# Nanobody variants against a family 3 extracellular solute-binding protein from Synechococcus elongatus

Target sequence: MRLSPFTAGLLTLGLGLSYSAAALAQTLRALTTDNYPPFEFRIEETTDRPGVYGFDIELAETIARNLGLKIQFQVGSFEQLLPNLMAGQGDLAIAAISITPERAQRVDFSEPYFEAQDSLVTLNSRLLPADQNLSGLRLGYLQGTVQAQRAAQLKTRYPTLQTKSYVDVTALLKALTTREVDIALVESVVAAIFAQDNAQLVVQKLNGATQERYAIAFPKGSPYRDRFNREIRRLRDSGELTLMLRRWFAAQQ

Starting nanobody: EVQLVESGGGLVQPGGSLTLSCAASGFTVSDYYMAWYRQAPGKKRELVAYISFSGNRKYMDSVKGRFTISRDNAKNSVYLQMNSLRAEDTAVYYCAKLVVGPEGGTPTGSFYWGQGTLVTVSS

Folding the sequences together gives this model.
């Protein structure tokens, strides 16, 4: 016997007969990563499930709960999220995924839930001039992110720029502070976190940077996208999304 | 200063119930992910339950339907209601606050741990 939360209110059918169906909450399989704080990350001193945390995790859990759904997270590499989603290994993917035209050809996106911009992080002894001439410098970025595409664009503009990919934010920060690279290319929120505890680092917005908009990815034609969009709008309009942002991005104090 | 003080542990018969309390000071519990972890002798510390800032709750599979995490914002406290207790629930139970912040400039997550309270389920 199956009963949706909405159908539970219909148990008192008016023809003198009663129906009862217990709604079992469907469990969504959410594909994510675990190495991009504060969006999603693991706590290193715990190895047991469900140890994935972050803004993306709480947002997805909040939406699922408000829709009467359960959610489980499956961790994988960022580069495999969309292929695995297209292969039917998940019902959605959430991992600070920028909307791009190429990705939108393969998956359906929710409305955006977050906006970021590309930033450059340097040592303060190596502050870039206003024209941000990157010729001859060494630039680090995170593997598989849209910053990889930005780095390639910058290399076209500055042919002597050397670019290196790093597997996570810890490795990239270390590369910057040990001067393995001159510049880290990251999104603005990550850049601010880098600088918050490192007085030797300065953040500059990338000149001409395209605004990044993060959204939840669904397989083409998913029945969940429109329901998620209504919840994203409701959370935005109610101010709950703003509070969630504040908690995850201001909680470093 | 952040402090987490657990209470409510003790000896209980199988099938019995306990309520664990975690009194917090130095921060507002509703602003953070709060969790209960447990550590049985000879085992790793494992997540039992959490409650997020937004009120999302998660439970390890073996306690689903028996344990309930909750918070009382007026008392700045987090609770773990434990029902239908079993011998395998015997452990030290820790309240934990999720901390997200730079550690040497690196965004990281970690837990601030309480001192723990012992639960023994024994006939």
């Amino acid at each position: 016997m199956r009963l949706s939360p909405f159908t539970a209110g219909l148990l008192t059918l008016g023809l003198g007969l009663s129906y009862s169906a217990a709604a079992l909450a469907q469990t969504l399989r959410a594909l994510t990563t675990d190495n991009y704080p504060p969006f999603e990350f693991r706590i290193e001193e715990t190895t047991d499930r469900p140890g994935v945390y972050g803004f993306d995790i709480e947002l997805a859990e909040t939406i699922a709960r408000n829709l009467g759904l359960k959610i489980q997270f499956q961790v994988g590499s960022f580069e495999q999220l969309l292929p695995n989603l297209m292969a039917g290994q998940g019902d959605l993917a959430i991992a600070a995924i920028s909307i791009t035209p190429e990705r939108a050809q393969r998956v359906d996106f929710s409305e955006p839930y977050f906006e970021a911009q590309d930033s450059l992080v340097t040592l303060n002894s190596r502050l870039l001039p206003a024209d941000q001439n990157l010729s001859g410098l060494r630039l680090g970025y995170l593997q598989g992110t849209v910053q990889a595409q930005r780095a390639a664009q910058l290399k076209t503009r500055y042919p002597t720029l050397q670019t290196k990919s790093y597997v996570d934010v810890t490795a990239l920060l270390k590369a910057l502070t040990t001067r393995e690279v001159d510049i880290a290319l990251v999104e603005s929120v990550v850049a601010a976190i880098f600088a918050q505890d490192n007085a030797q680092l300065v953040v500059q917005k990338l000149n001409g940077a395209t605004q990044e908009r993060y959204a939840i990815a669904f397989p083409k034609g998913s029945p969940y996208r429109d329901r998620f969009n209504r919840e994203i709008r409701r959370l935005r309009d109610s101010g709950e999304l703003t509070l969630m942002l504040r908690r995850w991005f201001a909680a470093q104090q | 200063e952040v402090q987490l003080v657990e209470s409510g542990g003790g000896l209980v018969q199988p099938g019995g119930s306990l309520t664990l309390s975690c009194a917090a000071s130095g921060f507002t519990v509703s602003d953070y992910y709060m969790a209960w972890y447990r550590q049985a002798p000879g085992k790793k510390r494992e997540l039992v339950a959490y409650i997020s800032f937004s009120g999302n709750r998660k439970y390890m599979d073996s306690v689903k339907g028996r344990f309930t995490i909750s918070r009382d914002n007026a008392k700045n406290s987090v609770y773990l209601q434990m029902n239908s207790l079993r011998a395998e629930d015997t452990a030290v139970y820790y309240c934990a606050k999720l901390v997200v912040g730079p550690e040497g400039g690196t965004p990281t997550g970690s837990f601030y741990w309480g001192q723990g309270t012992l639960v023994t389920v024994s006939s």

The target site combined polar helix residues (E58, E61, T62, R65, R247) with a largely hydrophobic surface (P37, F41, I43, Y53, I193, W248). The nanobody's CDR2 loop hydrogen-bonded to the stretch from E58 to R65, CDR3 lay across the hydrophobic surface, and CDR1 and the framework added further contacts. Residues are numbered sequentially along each chain, not by an antibody scheme.

All complexes were computer models, and every outcome was predicted from them rather than measured. Each candidate was built on, and compared with, the best design so far, called the template.

## V100Y

In CDR3, V100 rested against target F41. With tyrosine in its place, predicted binding was essentially unchanged, and the template was kept. The ring retained F41, reached target P38 and W248, and hydrogen-bonded to the W248 backbone. There appeared to be room for an aromatic side chain, but the extra contacts brought no clear benefit.

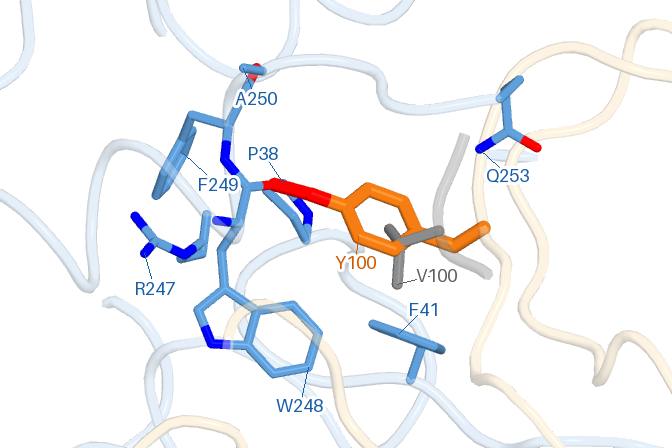
V100Y near target P38, F41 and W248, with the old side chain in gray, the new one in orange and target residues in blue. Each close-up shows one of several predicted models, with close polar atoms joined by dashes; the description keeps to bonds found in a majority of the models.

## R57I and P102S

Neither R57 in CDR2 nor P102 in CDR3 had a persistent contact with the target. Mutating them to isoleucine and serine improved predicted binding, and this candidate became the template.

S102 hydrogen-bonded to target D197, while I57 remained without a steady partner. Binder V99 gained contact with target Q252, although binder K58 lost its bonds to target E61 and I71. A hydroxyl suits a neighboring carboxylate, and removing proline may have freed the loop, but neither mutation was tested alone.

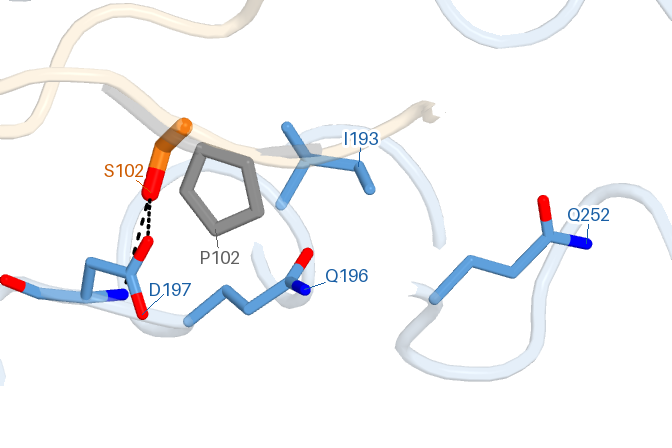
P102S with target I193, Q196, D197 and Q252.

## V99L

Binder V99, which lay against target Q252, was lengthened to leucine. The candidate came out far behind in the prediction and was dropped. It could not be placed reliably on the target, so contacts offered no explanation. The β-branched valine may have helped to shape CDR3.

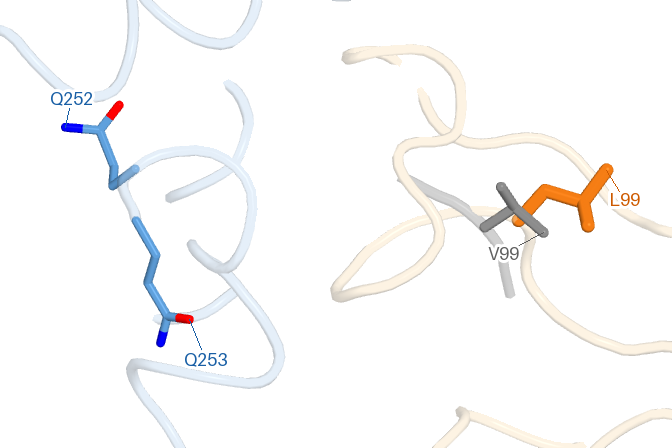
V99L beside target Q252 and Q253.

## P107V

P107 in CDR3 touched target P37, I193 and F194. The predicted effect of valine was neutral, and proline stayed. V107 kept P37 and I193 but not F194, and binder Y32 and V99 lost contact with target Q252. Another small hydrophobic residue seemed an adequate substitute for the proline ring.

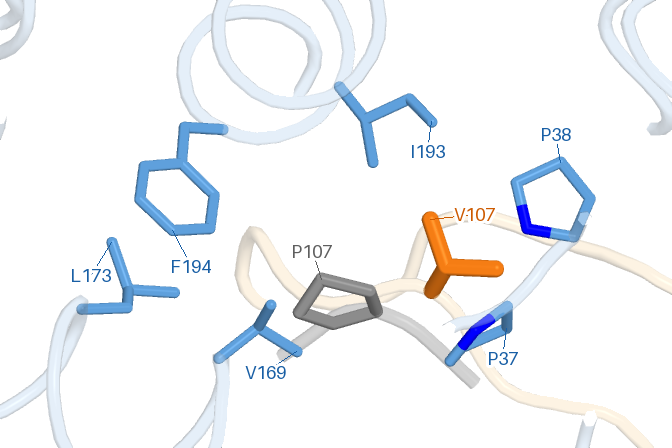
P107V among target P37, V169, I193 and F194.

## L98Y

Binder L98 sat against the hydrophobic target residues F41, I43 and W248. Tyrosine sharply reduced predicted binding and was not retained. The nanobody shifted, leaving Y98 against target Y53 alone and breaking the hydrogen bond from binder Y37 to Y53. The longer, rigid ring probably could not fit where leucine had.

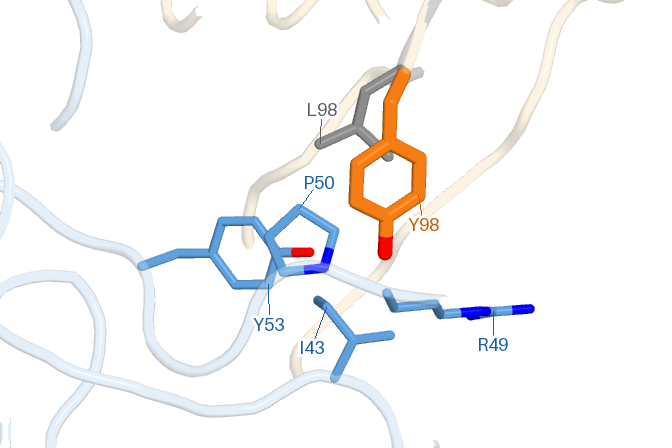
L98Y near target I43, R49 and Y53, with the template overlaid on the candidate's pose.

## S52I

S52 in CDR2 lay against target E58 and hydrogen-bonded to it. The predicted effect of isoleucine was strongly negative, so serine remained. No dependable arrangement of the complex emerged. A plausible cause was the exchange of a small hydrogen-bond donor for hydrophobic bulk beside a carboxylate.

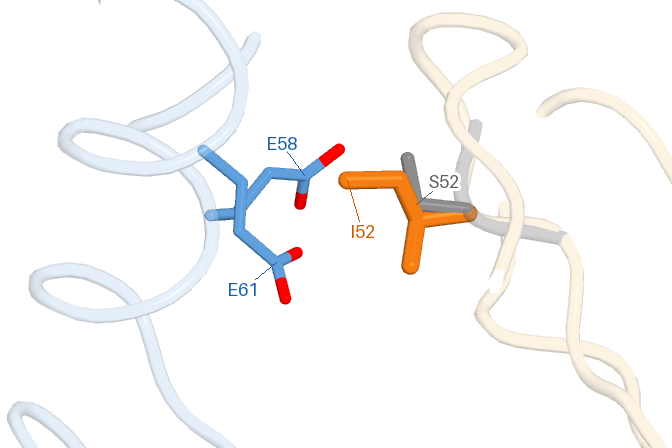
S52I beside target E58 and E61, with the candidate overlaid on the template's pose.

## Y33L

Y33 in CDR1 contacted the aromatic target residues Y53 and W248. With leucine there, the candidate came out far ahead in the prediction and became the template.

L33 kept only Y53, but contacts appeared elsewhere: binder K44 with target D48, binder Y50 with target Y53, and binder P107 with target V169. A smaller hydrophobic side chain may have let the surrounding surfaces settle together, even though it touched less of the target itself.

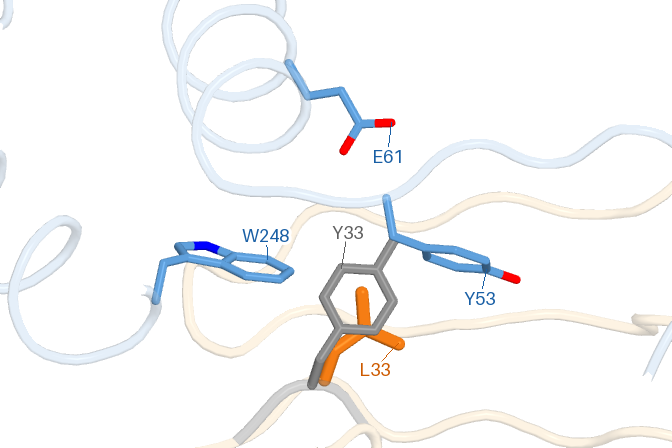
Y33L with target Y53, E61 and W248.

## F53W and G105V

Binder F53 nestled among target E58, M244, R247 and W248, while binder G105 only grazed the region around target L173 and F194. Introducing tryptophan and valine greatly reduced predicted binding, and neither was kept.

W53 gained target L243 and a hydrogen bond to E58 but lost W248. V105 met target L173, and binder S54 no longer packed against E58. Added bulk at either position could have disturbed the fit.

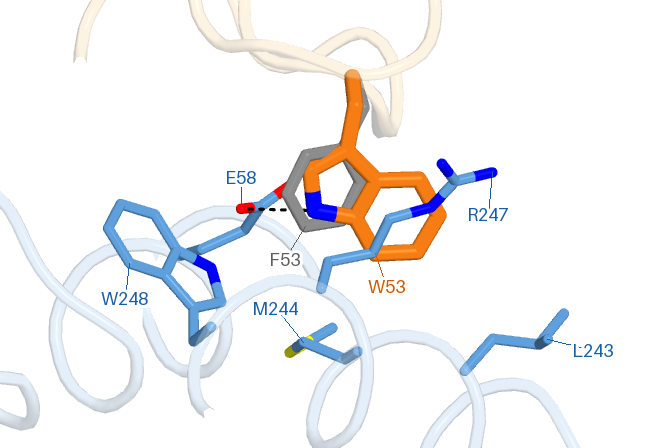
F53W among target E58, L243, M244, R247 and W248.

## N56T and S110R

N56 in CDR2 lay against target E61 and hydrogen-bonded to T62, R65 and the E58 backbone. Binder S110 merely brushed target I43. The candidate carrying threonine and arginine at these positions fell far behind in the prediction and was set aside.

T56 kept only E61 and R65, and the backbones of binder S54 and G55 lost their bonds to R65. R110 made little contact. Threonine probably lacked the reach of the asparagine amide, although a cost from arginine could not be excluded.

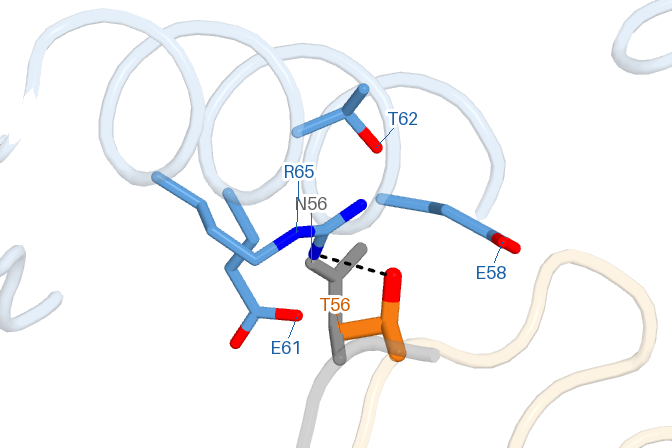
N56T with target E58, E61, T62 and R65.

## G109L

G109 in CDR3 made only glancing contact with target F41 and I43. Leucine had a large negative predicted effect, and the template stood. The new side chain packed against I43, but binder L33 lost target Y53, and the hydrogen bonds from binder Y37 to Y53 and binder Y50 to target E61 disappeared. Filling this space may have pried the neighboring interface apart.

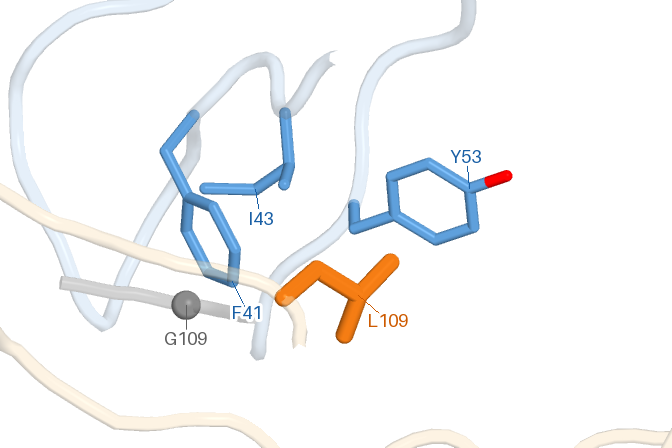
G109L near target F41, I43 and Y53.

## L33R

Binder L33, resting on target Y53, was mutated to arginine. Predicted binding was much reduced, and leucine was retained. The modeling gave no trustworthy pose. Although target E61 offered an opposite charge nearby, the results for tyrosine, leucine and arginine together suggested a preference for a compact, nonpolar side chain.

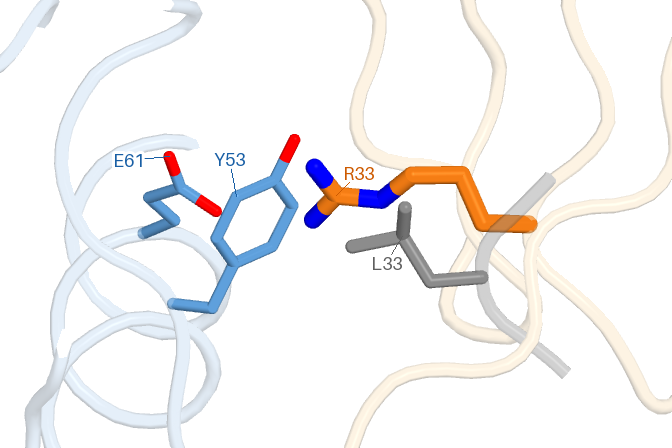
L33R beside target Y53 and E61.

## V100W and G109I

Binder V100 contacted target P38, F41 and W248, and binder G109 skimmed target F41 and I43. With tryptophan and isoleucine in their places, the candidate came out behind in the prediction and was not adopted.

W100 spread over target P37, P38, I193 and W248 and bonded to the W248 backbone, while I109 packed against F41 and I43. Binder Y37 and Y50 lost the same hydrogen bonds as with G109L. That parallel pointed to bulk at position 109, without clearing the tryptophan.

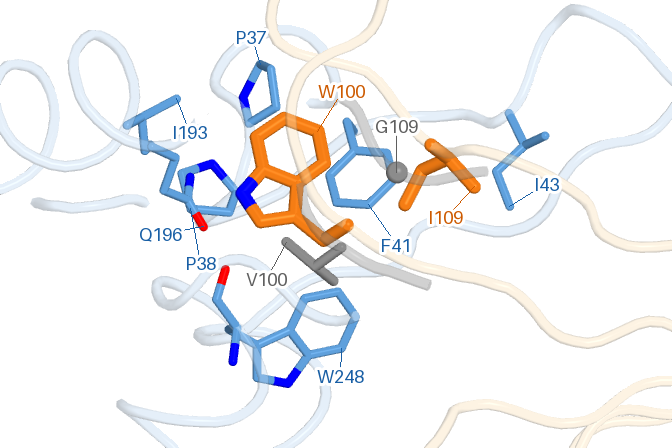
V100W and G109I with target P37, P38, F41, I43, I193 and W248.

## Y50W and F111A

Binder Y50 touched target Y53 and hydrogen-bonded to E61, while binder F111 covered target I43 and Y53. Mutating them to tryptophan and alanine reduced predicted binding substantially, so both original residues stayed.

W50 kept Y53 but not the E61 bond, and A111 had no lasting contact. The nanobody moved, and its Y37 again lost the bond to Y53. Loss of the tyrosine hydroxyl, loss of the phenyl ring, or both could have been responsible.

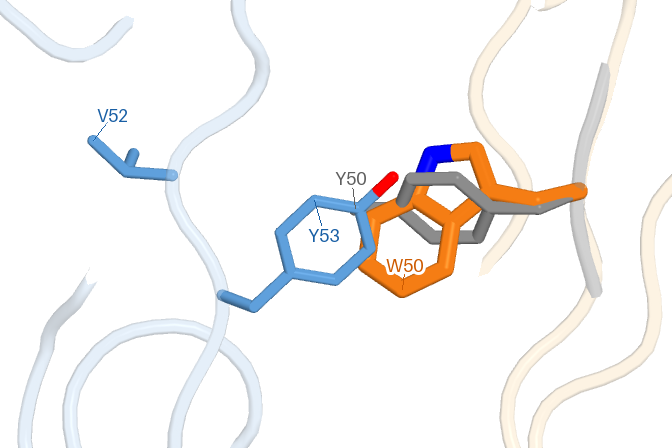
Y50W near target V52 and Y53, with the template overlaid on the candidate's pose.

## E103K

E103 in CDR3 was at the margin of contact with target D197. Reversing its charge with lysine left predicted binding about the same, and the template was kept. K103 stayed equally marginal, which probably explained why an opposite charge near D197 brought no advantage.

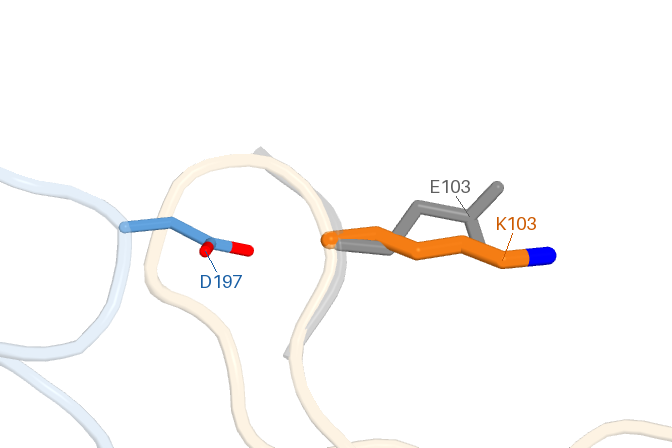
E103K beside target D197.

## P107Y

In the template, P107 lay against target P37, V169, I193 and F194. The tyrosine candidate came out roughly level in the prediction and was not carried forward. Y107 traded V169 and F194 for target P38, F41 and W248, and hydrogen-bonded to the W248 backbone. Binder V100 meanwhile lost F41, so gains and losses may have cancelled.

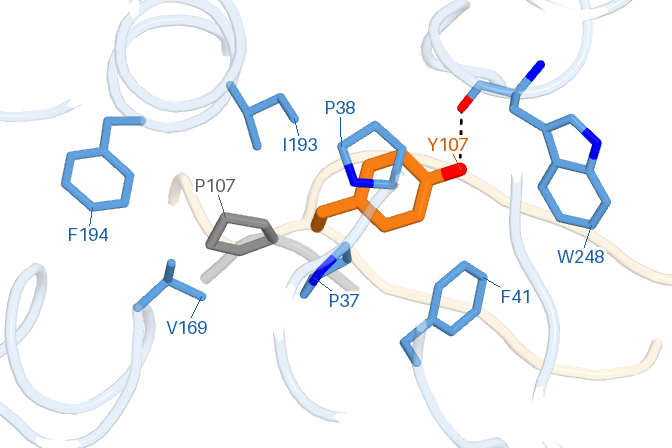
P107Y among target P37, P38, F41, I193 and W248.

## N56D and E103D

Aspartate replaced both binder N56, which bonded to target T62, R65 and the E58 backbone, and binder E103, which scarcely reached target D197. The predicted effect was strongly negative, and the pair was rejected.

No reliable pose was available to inspect. Aspartate at position 56 would remove a hydrogen-bond donor and place negative charge near target E58 and E61. Since position 103 had tolerated lysine, N56D was the likelier cause, though it was not isolated.

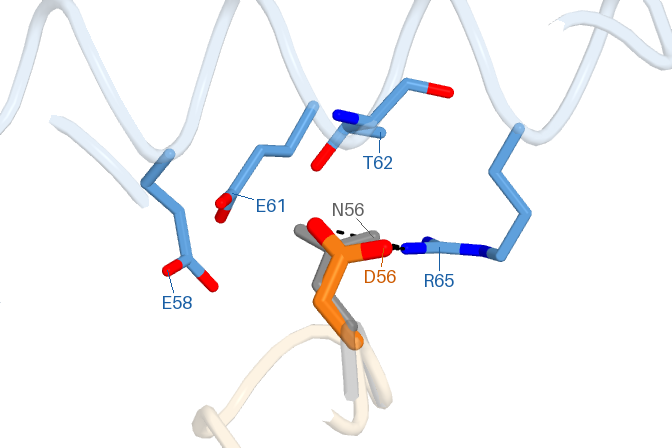
N56D with target E58, E61, T62 and R65.

## The design with Y33L, R57I and P102S

The best design of the series carried Y33L, R57I and P102S. Its predicted binding was greatly improved over the starting nanobody, and its interface was modeled with confidence.

Final sequence: EVQLVESGGGLVQPGGSLTLSCAASGFTVSDYLMAWYRQAPGKKRELVAYISFSGNIKYMDSVKGRFTISRDNAKNSVYLQMNSLRAEDTAVYYCAKLVVGSEGGTPTGSFYWGQGTLVTVSS

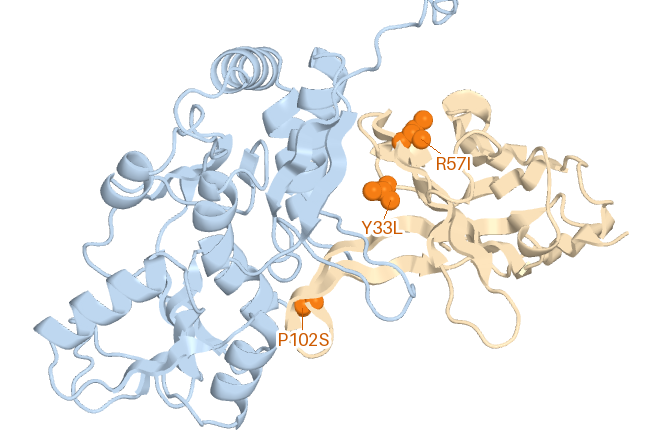
The whole final complex, with the target in pale blue, the nanobody in pale orange and side chains that differ from the start as orange spheres.

## What the predictions favored

Against target E58, E61, T62 and R65, the predictions favored neutral hydrogen-bonding side chains: binder Y50, S52, S54 and N56. Candidates that replaced Y50, S52 or N56 all fell far behind, although only S52 was mutated alone. Nearby, binder F53 packed against target M244 and W248, and binder D31 formed a salt bridge with target R247.

On the hydrophobic surface, fit appeared to matter more than size. Leucine was preferred to tyrosine at binder positions 33 and 98, valine to leucine at 99, and glycine to leucine at 109. Binder F111 covered target I43 and Y53, and loss of the bond from binder Y37 to Y53 repeatedly accompanied reduced predicted binding.

Serine at binder position 102, favored jointly with R57I, supplied a partner for target D197. Binder positions 100, 103 and 107 tolerated the single mutations tried, without gain. The changes to avoid were extra bulk at 98, 99 or 109, arginine at 33, and loss of the CDR2 hydrogen-bond donors.